The target was KptA, a putative RNA 2'-phosphotransferase from Nostoc, possibly just one domain of it.

Target sequence: MSDSRLVKISKYLSKYLRHTPDAIGIKLAPSGWVAVDELLTACAKNKFPISRQKLEAVVESNEKQRFSFDSTGTLIRANQGHSIKVDLQVSAQ

Starting nanobody, numbered sequentially along the chain: DVQLQASGGGSVQAGGSLRLSCVASQNIDNFNVMGWYRQVPGSQRERVALIYPDGTYYAGSVEGRFTISRDNAKNSIYLQMNNLKPEDSAVYYCRAVNGKGYWGQGTQVTVSS

Structure prediction before any mutation:
């Protein structure tokens, strides 16, 4: 049985990484990236705690690849669908 | 340095079963997510099943037929594949993730009608 919580977390992350990051107190870099620790702290303060393991499962399980970690695993972003201005070209780290 | 060794592939007729194994070179408690992907020549690797401390994930095409499991004592994960279909034929790859992702070498599964 697939973990139904992964979809719920994916929708939550899409909202805040694409549309309203300021609503949970995070600010995206111009490239759309945010520190994983900053994101997880903000989610916990917004009463939606996500473990590092669950975050990695969401990213790994997402068939549409909505999210990416950077090469060090310390930054995360949504790959597309932003309603705020970002410059995704910077994916050439 | 992480090494993942997949085994257990082979040839089987449709409706048959196979069990894949993946042995890690370190304690699998060190990974946040492990799992299986598969690839047919000319296509991208597709996600099959994932396992993590409090859950699993299955691609829709295999849910109910495949079961992922782990055995920490043997530093291994497994994929029990039941009711195999010709469209399950592929090279199967073990994957482990701890911020950074690692791949094993593939094991061929061939399902004939």
């Amino acid at each position: 049985m697939s973990d139904s919580r992964l979809v719920k977390i994916s929708k939550y992350l899409s909202k805040y990484l694409r549309h309203t990051p300021d609503a949970i107190g995070i600010k995206l870099a111009p490239s759309g990236w945010v520190a994983v620790d900053e994101l997880l702290t903000a989610c916990a303060k917004n009463k939606f705690p996500i473990s590092r393991q669950k975050l990695e499962a969401v990213v790994e399980s997402n068939e549409k690849q909505r999210f990416s970690f950077d090469s060090t695993g310390t930054l995360i972003r949504a790959n597309q669908g932003h309603s705020i201005k970002v410059d995704l070209q910077v994916s050439a780290q | 340095d992480v090494q993942l060794q997949a085994s257990g592939g082979g040839s089987v007729q449709a409706g048959g079963s196979l069990r894949l194994s993946c042995v890690a070179s370190q304690n699998i408690d060190n990974f946040n997510v492990m799992g299986w992907y598969r690839q047919v020549p000319g296509s991208q690797r597709e996600r099959v099943a994932l396992i993590y401390p409090d859950g699993t994930y299955y691609a829709g095409s295999v849910e109910g037929r495949f079961t992922i499991s782990r055995d920490n004592a043997k530093n291994s994960i497994y994929l029990q594949m039941n009711n195999l279909k010709p469209e399950d034929s592929a090279v199967y790859y073990c994957r482990a993730v701890n911020g950074k992702g690692y791949w094993g070498q593939g094991t061929q599964v061939t399902v004939s009608s």

All structures and binding outcomes here were computed, not measured.

## Mutant 1: Val97Arg

Against the starting design, the first baseline, Val97Arg lost on predicted affinity. Val97, in the binder's CDR3, had only grazed the target's Glu56 and Glu60. Arginine looked a natural partner for those acids, but the mutant could not be placed reliably, so no contacts explained the loss.

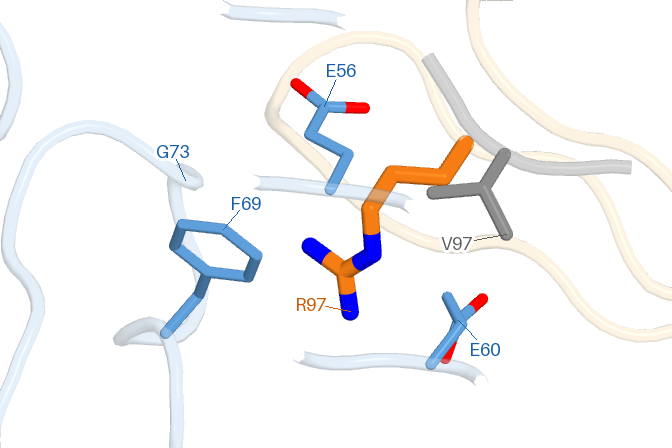
Val97Arg near target Glu56, Glu60, Phe69 and Gly73, with the old side chain gray, the new one orange and target residues blue. Dashes in these pictures mark polar contacts in a single prediction; the text goes by what most predictions agree on, which may be fewer bonds.

## Mutant 2: Leu50Phe and Tyr58Phe

With Leu50Phe and Tyr58Phe, both in CDR2, the modelled complex was far less stable. Leu50 had rested against the target's Glu60 and Ser61, while Tyr58 lay against target Met1 and hydrogen-bonded through its backbone to Ser2. No trustworthy pose emerged. A ring at 50 may have crowded the target's helix, though the edits were not separated.

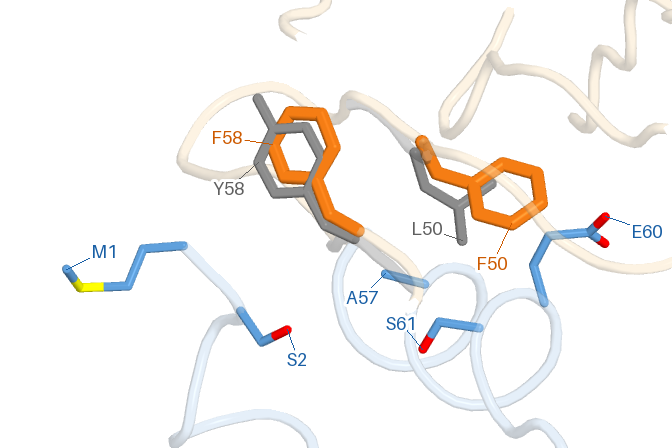
Leu50Phe and Tyr58Phe with target Met1, Ser2, Ala57, Glu60 and Ser61.

## Mutant 3: Gly55Leu and Arg95Met

Gly55Leu and Arg95Met together produced much weaker predicted binding. Gly55 in CDR2 had hardly reached the target's Asp3, but Arg95 in CDR3 had formed a salt bridge with target Glu60, which neutral methionine cannot do. Replacing glycine might also have strained the loop. With the binding mode uncertain, either edit could have been responsible.

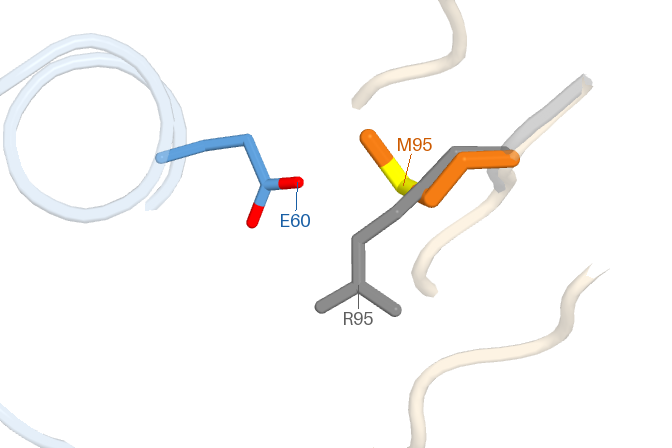
Arg95Met beside target Glu60, with the mutant laid onto the earlier design's pose.

## Mutant 4: Tyr52Trp and Val97Arg

Introducing Tyr52Trp and Val97Arg raised the predicted affinity, and this mutant became the baseline. Tyr52 in CDR2 had hydrogen-bonded to the target's Asp3 and touched Asp3, Leu6, Lys54 and Ala57. Tryptophan gave up that bond and spread its larger ring over Leu6, Gln53, Ala57 and Ser61. Arg97 reached much further than valine, lying against target Glu56 and Phe69 and forming a salt bridge with Glu60. The binder's Asp54 also no longer sat near the like charge of target Asp3.

Since Val97Arg alone had lost, tryptophan may have seated the binder so that the arginine became useful, but Tyr52Trp was never tested alone.

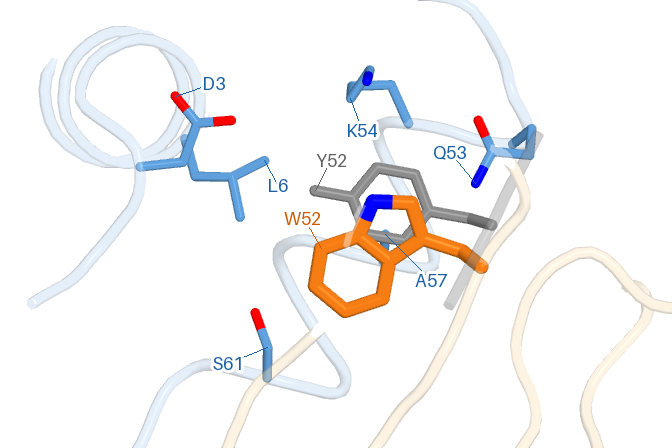
Tyr52Trp among target Asp3, Leu6, Gln53, Lys54, Ala57 and Ser61.

## Mutant 5: Pro53Asp

Pro53Asp versus the baseline gave the predicted advantage to the mutant, and the edit was carried forward. Proline in CDR2 had simply leaned on the target's Gln53. Aspartate kept that contact and added a hydrogen bond to it, which proline's side chain cannot offer. That bond was the likeliest source of the gain, which came even though the binder's Trp52 lost touch with target Ser61.

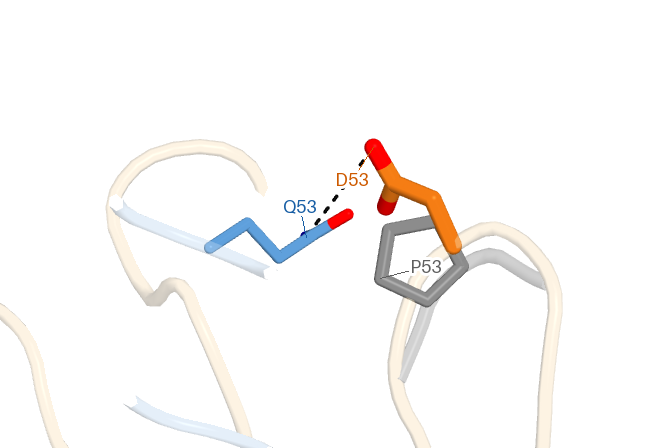
Pro53Asp beside target Gln53.

## Mutant 6: Trp52Val

Against the baseline, Trp52Val lost heavily on predicted affinity. The binder's tryptophan had covered the target's Leu6, Gln53 and Ala57, and with valine no dependable pose was found. Valine is hydrophobic too, but probably too short to span that surface, which suggested that the position needed a broad ring.

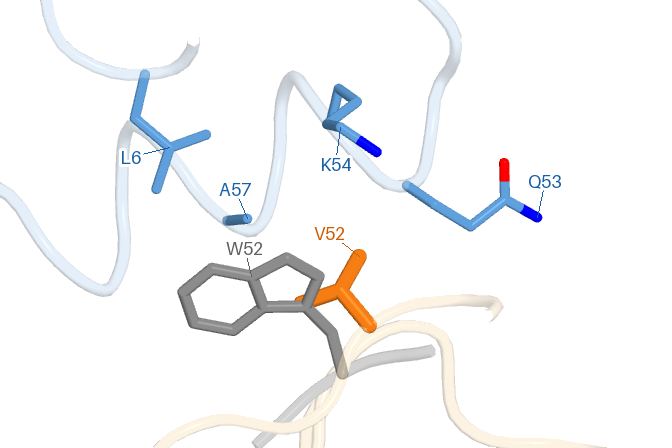
Trp52Val with target Leu6, Gln53, Lys54 and Ala57.

## Mutant 7: Asp53Ser and Tyr57Lys

Once the binder acquired Asp53Ser and Tyr57Lys, the computed complex was less stable. Serine kept the hydrogen bond to the target's Gln53 but not the packing, and the binder's Asn32 lost its backbone bond to that same glutamine. Tyr57 in CDR2 had touched target Ser61 and hydrogen-bonded to target Glu63, whereas lysine formed a salt bridge with target Asp3 instead. The new charge pair evidently did not make up for the combined losses.

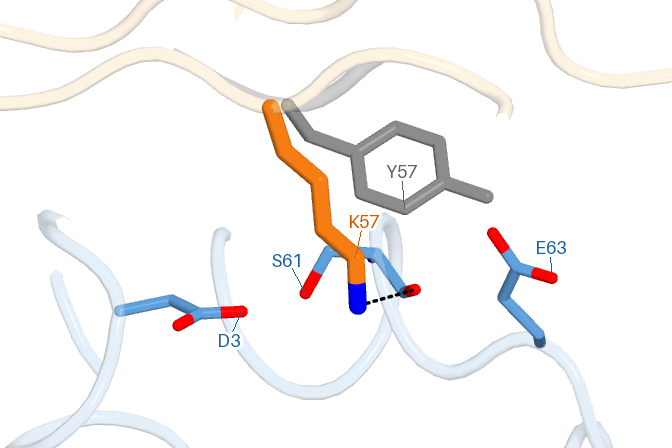
Tyr57Lys with target Asp3, Ser61 and Glu63.

## Mutant 8: Asp29Ser

Asp29Ser left predicted binding essentially unaltered, and the baseline was kept. Neither aspartate nor serine at this CDR1 position made a lasting contact with the target, so the charge there appeared to matter little.

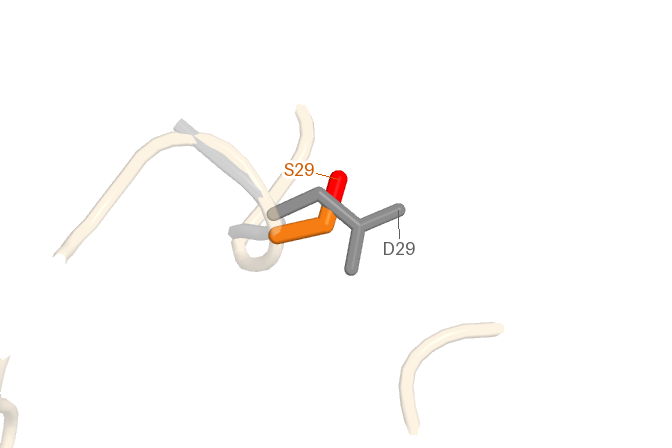
Asp29Ser, with no target residue close enough to be drawn.

## Mutant 9: Asn98Lys and Gly99Arg

Introducing Asn98Lys and Gly99Arg into CDR3 lowered the predicted affinity. Lys98, like the asparagine, only brushed the target's Glu56. Arg99 retained glycine's backbone hydrogen bond to Glu56 and reached target Gly73, but brought its positive charge close to target Arg52. The binder's Asp54 also came near target Asp3 again. These repulsions may have outweighed the added contacts, including one from binder Lys100 to target Thr72.

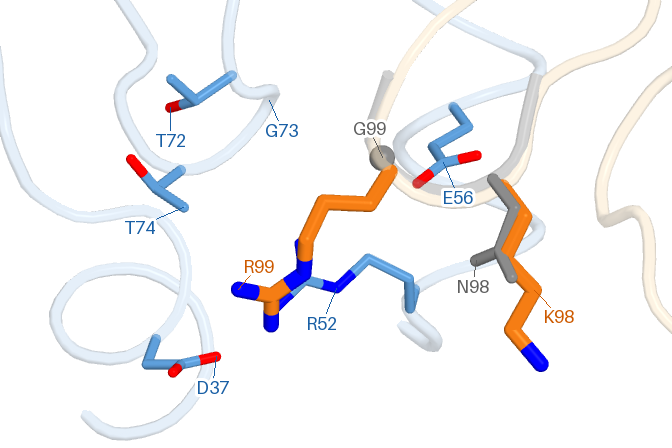
Asn98Lys and Gly99Arg with target Arg52, Glu56, Thr72, Gly73 and other nearby residues.

## Mutant 10: Asp54Gln and Arg95Phe

For Asp54Gln with Arg95Phe, the predicted advantage lay with the baseline by a wide margin. Asp54 in CDR2 had paired with the target's Lys54, while glutamine merely touched target Met1. Phe95 still lay against target Glu60 but could not replace the arginine's salt bridge. Losing charge pairing at both sites was a plausible cause, though each edit's share was unknown.

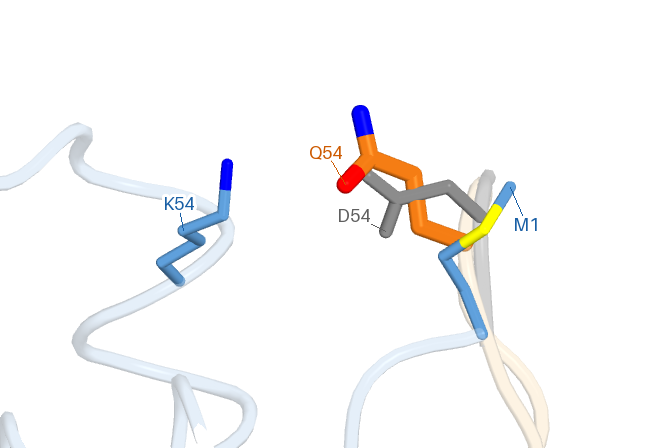
Asp54Gln with target Met1 and Lys54.

## Mutant 11: Asn32Asp and Leu50Phe

The Asn32Asp and Leu50Phe mutant fell far behind the baseline in predicted affinity and had no convincing pose. Asn32 in CDR1 had nestled against the target's Gln53 and Glu56, bonding to the first through its backbone and the second through its side chain. Aspartate would replace that hydrogen-bond donor with a negative charge beside Glu56. Phenylalanine again displaced the leucine that met target Glu60 and Ser61, so both edits were suspect.

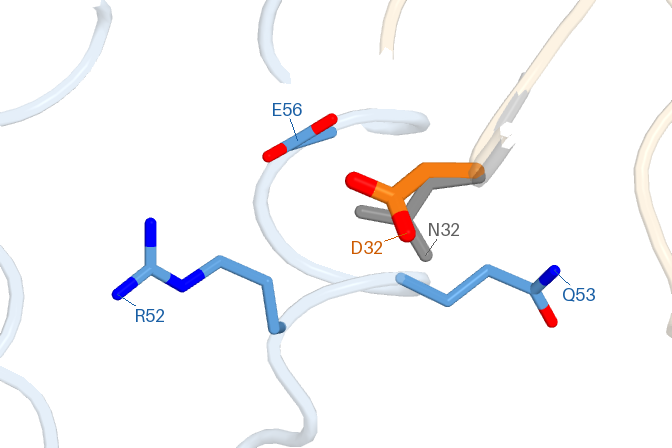
Asn32Asp near target Arg52, Gln53 and Glu56, with the mutant laid onto the earlier design's pose.

## Mutant 12: Asn32Gln

With Asn32Gln alone, the complex was predicted to be much less stable. Glutamine offers the same amide one carbon further out, yet the binder could no longer be positioned with confidence. The fit of Asn32 against the target's Gln53 and Glu56 therefore seemed to depend on length as well as chemistry.

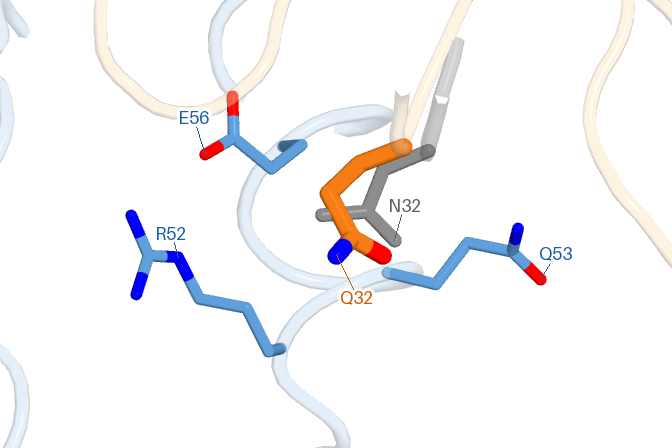
Asn32Gln near target Arg52, Gln53 and Glu56.

## Mutant 13: Asp53Asn and Arg97Asp

Asp53Asn with Arg97Asp produced far weaker predicted binding, and no reliable pose. Asparagine could in principle have kept the hydrogen bond from binder position 53 to the target's Gln53. The charge reversal at 97 was more drastic, removing the salt bridge to target Glu60 and setting an acid near both Glu56 and Glu60. That was the likelier cause, although it was not isolated.

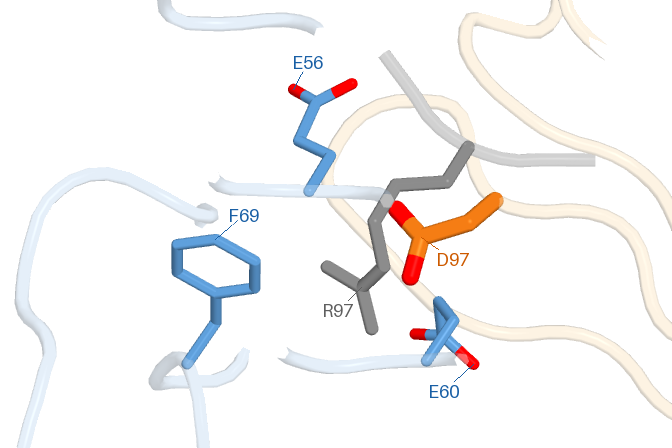
Arg97Asp with target Glu56, Glu60 and Phe69.

## Mutant 14: Asn32Lys and Asp53His

Introducing Asn32Lys and Asp53His sharply lowered the predicted affinity and left the binding mode unresolved. Both original binder residues had hydrogen-bonded to the target's Gln53, and both replacements were larger. Lysine might have been expected to suit the nearby target Glu56, but the result was consistent with a close-fitting site that tolerated little extra bulk.

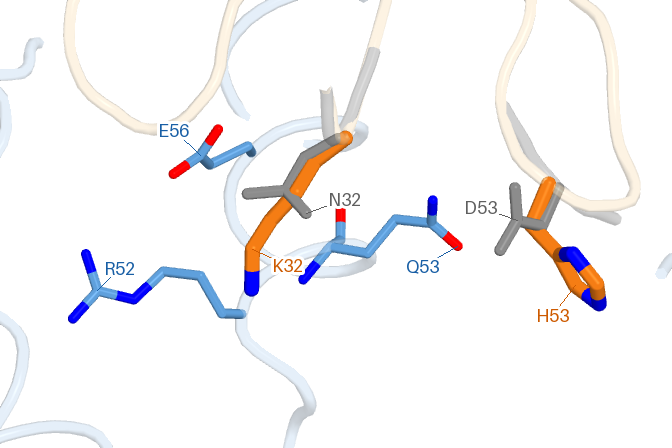
Asn32Lys and Asp53His near target Arg52, Gln53 and Glu56, with the mutant laid onto the earlier design's pose.

## Mutant 15: Tyr57Asp and Lys100Arg

Tyr57Asp with Lys100Arg held the predicted advantage over the baseline, and both edits were carried forward. Asp57 still touched the target's Ser61 but gave up the tyrosine's contacts with target Glu63. That glutamate now formed a salt bridge with the binder's framework Arg47, which shifted its hydrogen bonding from the backbone of target Glu60 to that of Ser61. In CDR3, Arg100 settled against target Thr72, which lysine had only skimmed, and Arg97 gained packing against Glu60.

Removing the tyrosine ring may have opened the way for Arg47, but neither edit could be credited separately.

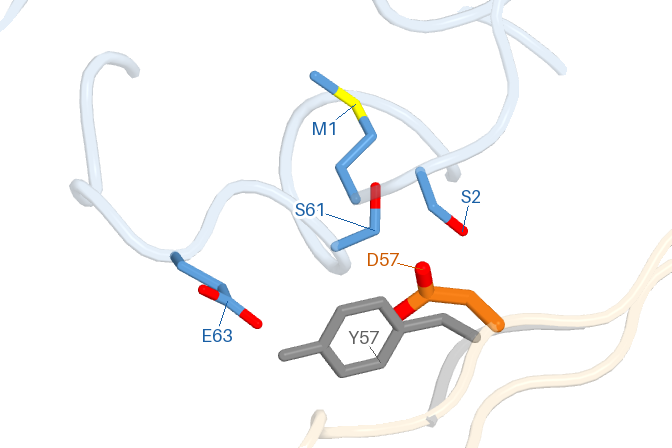
Tyr57Asp with target Met1, Ser2, Ser61 and Glu63.

## Mutant 16: Asp57Tyr and Arg97Val

Against the new baseline, the reversions Asp57Tyr and Arg97Val lost by a large margin on predicted affinity. Tyr57 recovered its hydrogen bond to the target's Glu63, and the binder's Arg47 lost its salt bridge there, as though the two competed. Val97 touched target Glu60 but lacked the arginine's salt bridge and its reach to Glu56 and Phe69. Both changes could have contributed.

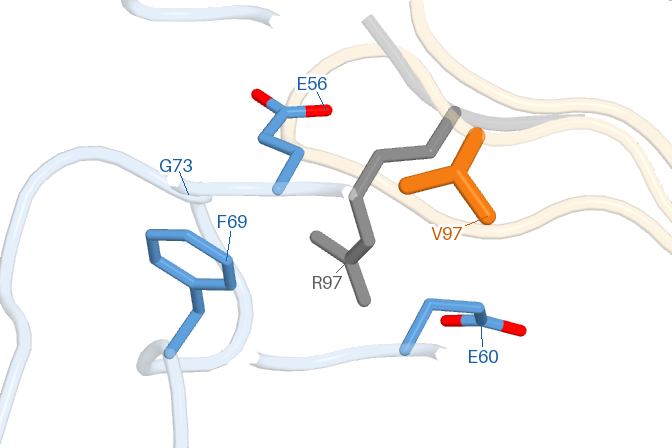
Arg97Val with target Glu56, Glu60, Phe69 and Gly73.

## Mutant 17: Arg97Lys and Gly99His

Given Arg97Lys and Gly99His, the modelled complex became far less stable. Lysine kept the positive charge but paired with the target's Glu56 rather than Glu60, and lost the arginine's packing, including that against Phe69. His99 made only glancing contact with target Arg52 and Thr72, without glycine's backbone bond to Glu56. The binder's Asn32 also lost its hydrogen bonds and Asp54 its salt bridge. Despite new contacts elsewhere, the pair seemed to unsettle the interface well beyond CDR3.

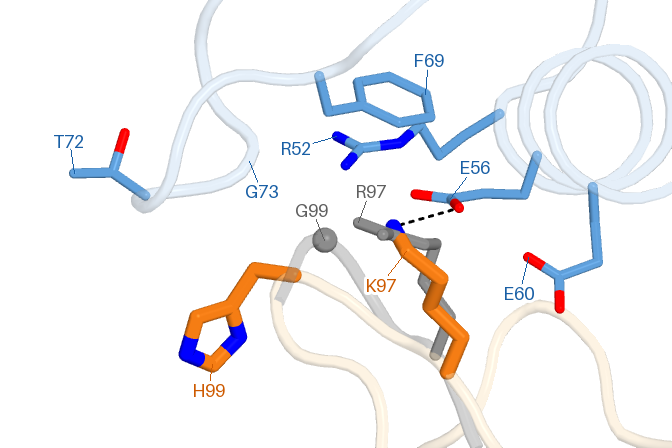
Arg97Lys and Gly99His with target Arg52, Glu56, Glu60, Phe69, Thr72 and Gly73.

## Mutant 18: Asp57Pro

Asp57Pro produced much weaker predicted binding. Proline touched the target's Met1 instead of Ser61, and the salt bridge between binder Asp54 and target Lys54 disappeared. Proline restricts the backbone and lacks an amide hydrogen, so it may have reshaped CDR2 and displaced its neighbors.

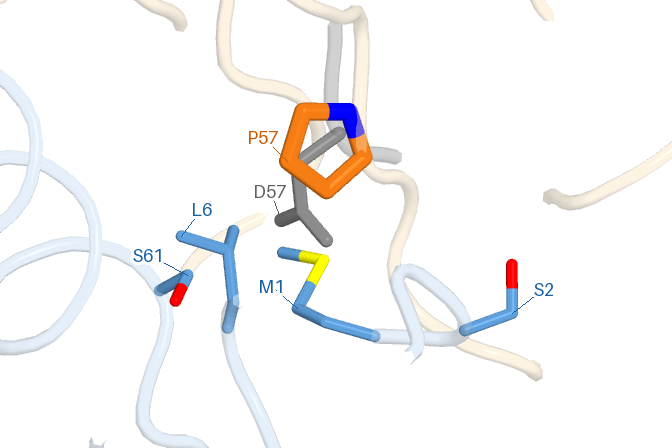
Asp57Pro with target Met1, Ser2, Leu6 and Ser61.

## Mutant 19: Asp54Tyr

Introducing Asp54Tyr greatly lowered the predicted affinity. The binder's aspartate had formed a salt bridge with the target's Lys54, whereas tyrosine scarcely reached target Gln53. Made alone, this edit gave the clearest evidence that the charge pair mattered, and agreed with the earlier loss when glutamine occupied the position.

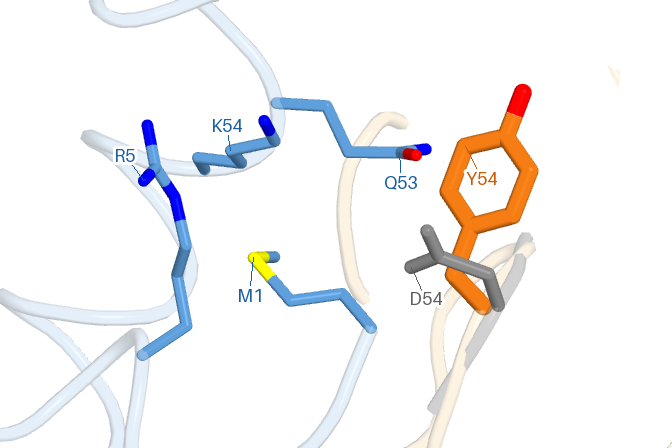
Asp54Tyr with target Met1, Arg5, Gln53 and Lys54.

## The final design

The best design overall was mutant 15, which carried Tyr52Trp, Pro53Asp, Tyr57Asp, Val97Arg and Lys100Arg. It was predicted to bind far better than the starting nanobody, with a confidently modelled interface.

Final sequence: DVQLQASGGGSVQAGGSLRLSCVASQNIDNFNVMGWYRQVPGSQRERVALIWDDGTDYAGSVEGRFTISRDNAKNSIYLQMNNLKPEDSAVYYCRARNGRGYWGQGTQVTVSS

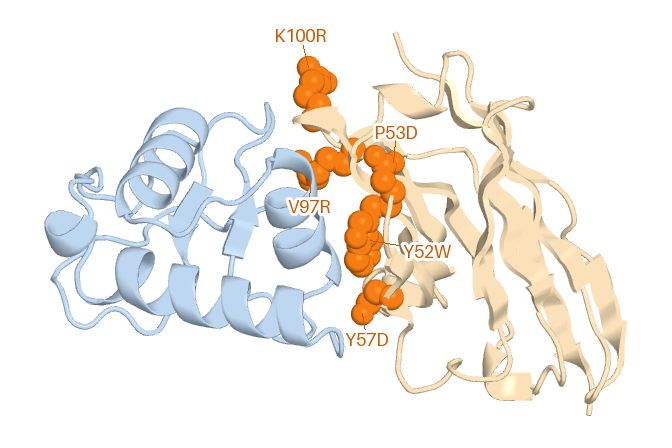
The whole final complex, with the target pale blue, the binder pale orange and the side chains that differ from the start as orange spheres.

## What the target wanted

The predictions favored a binder matched to the target's helical stretch from Gln53 to Ser61. On the acidic side, target Glu60 took salt bridges from binder Arg95 and Arg97 and a hydrogen bond from framework Tyr37, while target Glu63 paired with Arg47. Arginine at 97 appeared in an improvement only once Trp52 was present, its broad ring covering target Leu6, Gln53 and Ala57. Binder Val33 and Leu50 supplied further packing along the helix.

Around the target's Gln53, Lys54 and Glu56, the predictions favored short polar side chains on the binder: asparagine at 32 and aspartate at 53 for hydrogen bonds, and aspartate at 54 for the salt bridge. Asp57 and Arg100 were favored as a pair, and position 29 tolerated serine.

The clearest things to avoid, each shown by a single edit, were lengthening Asn32, shrinking Trp52, replacing the acid at 54 and putting proline at 57. With less certainty, because the edits came in pairs, the predictions also disfavored phenylalanine at 50, losing arginine at 95 or 97, and bulky replacements for Gly99.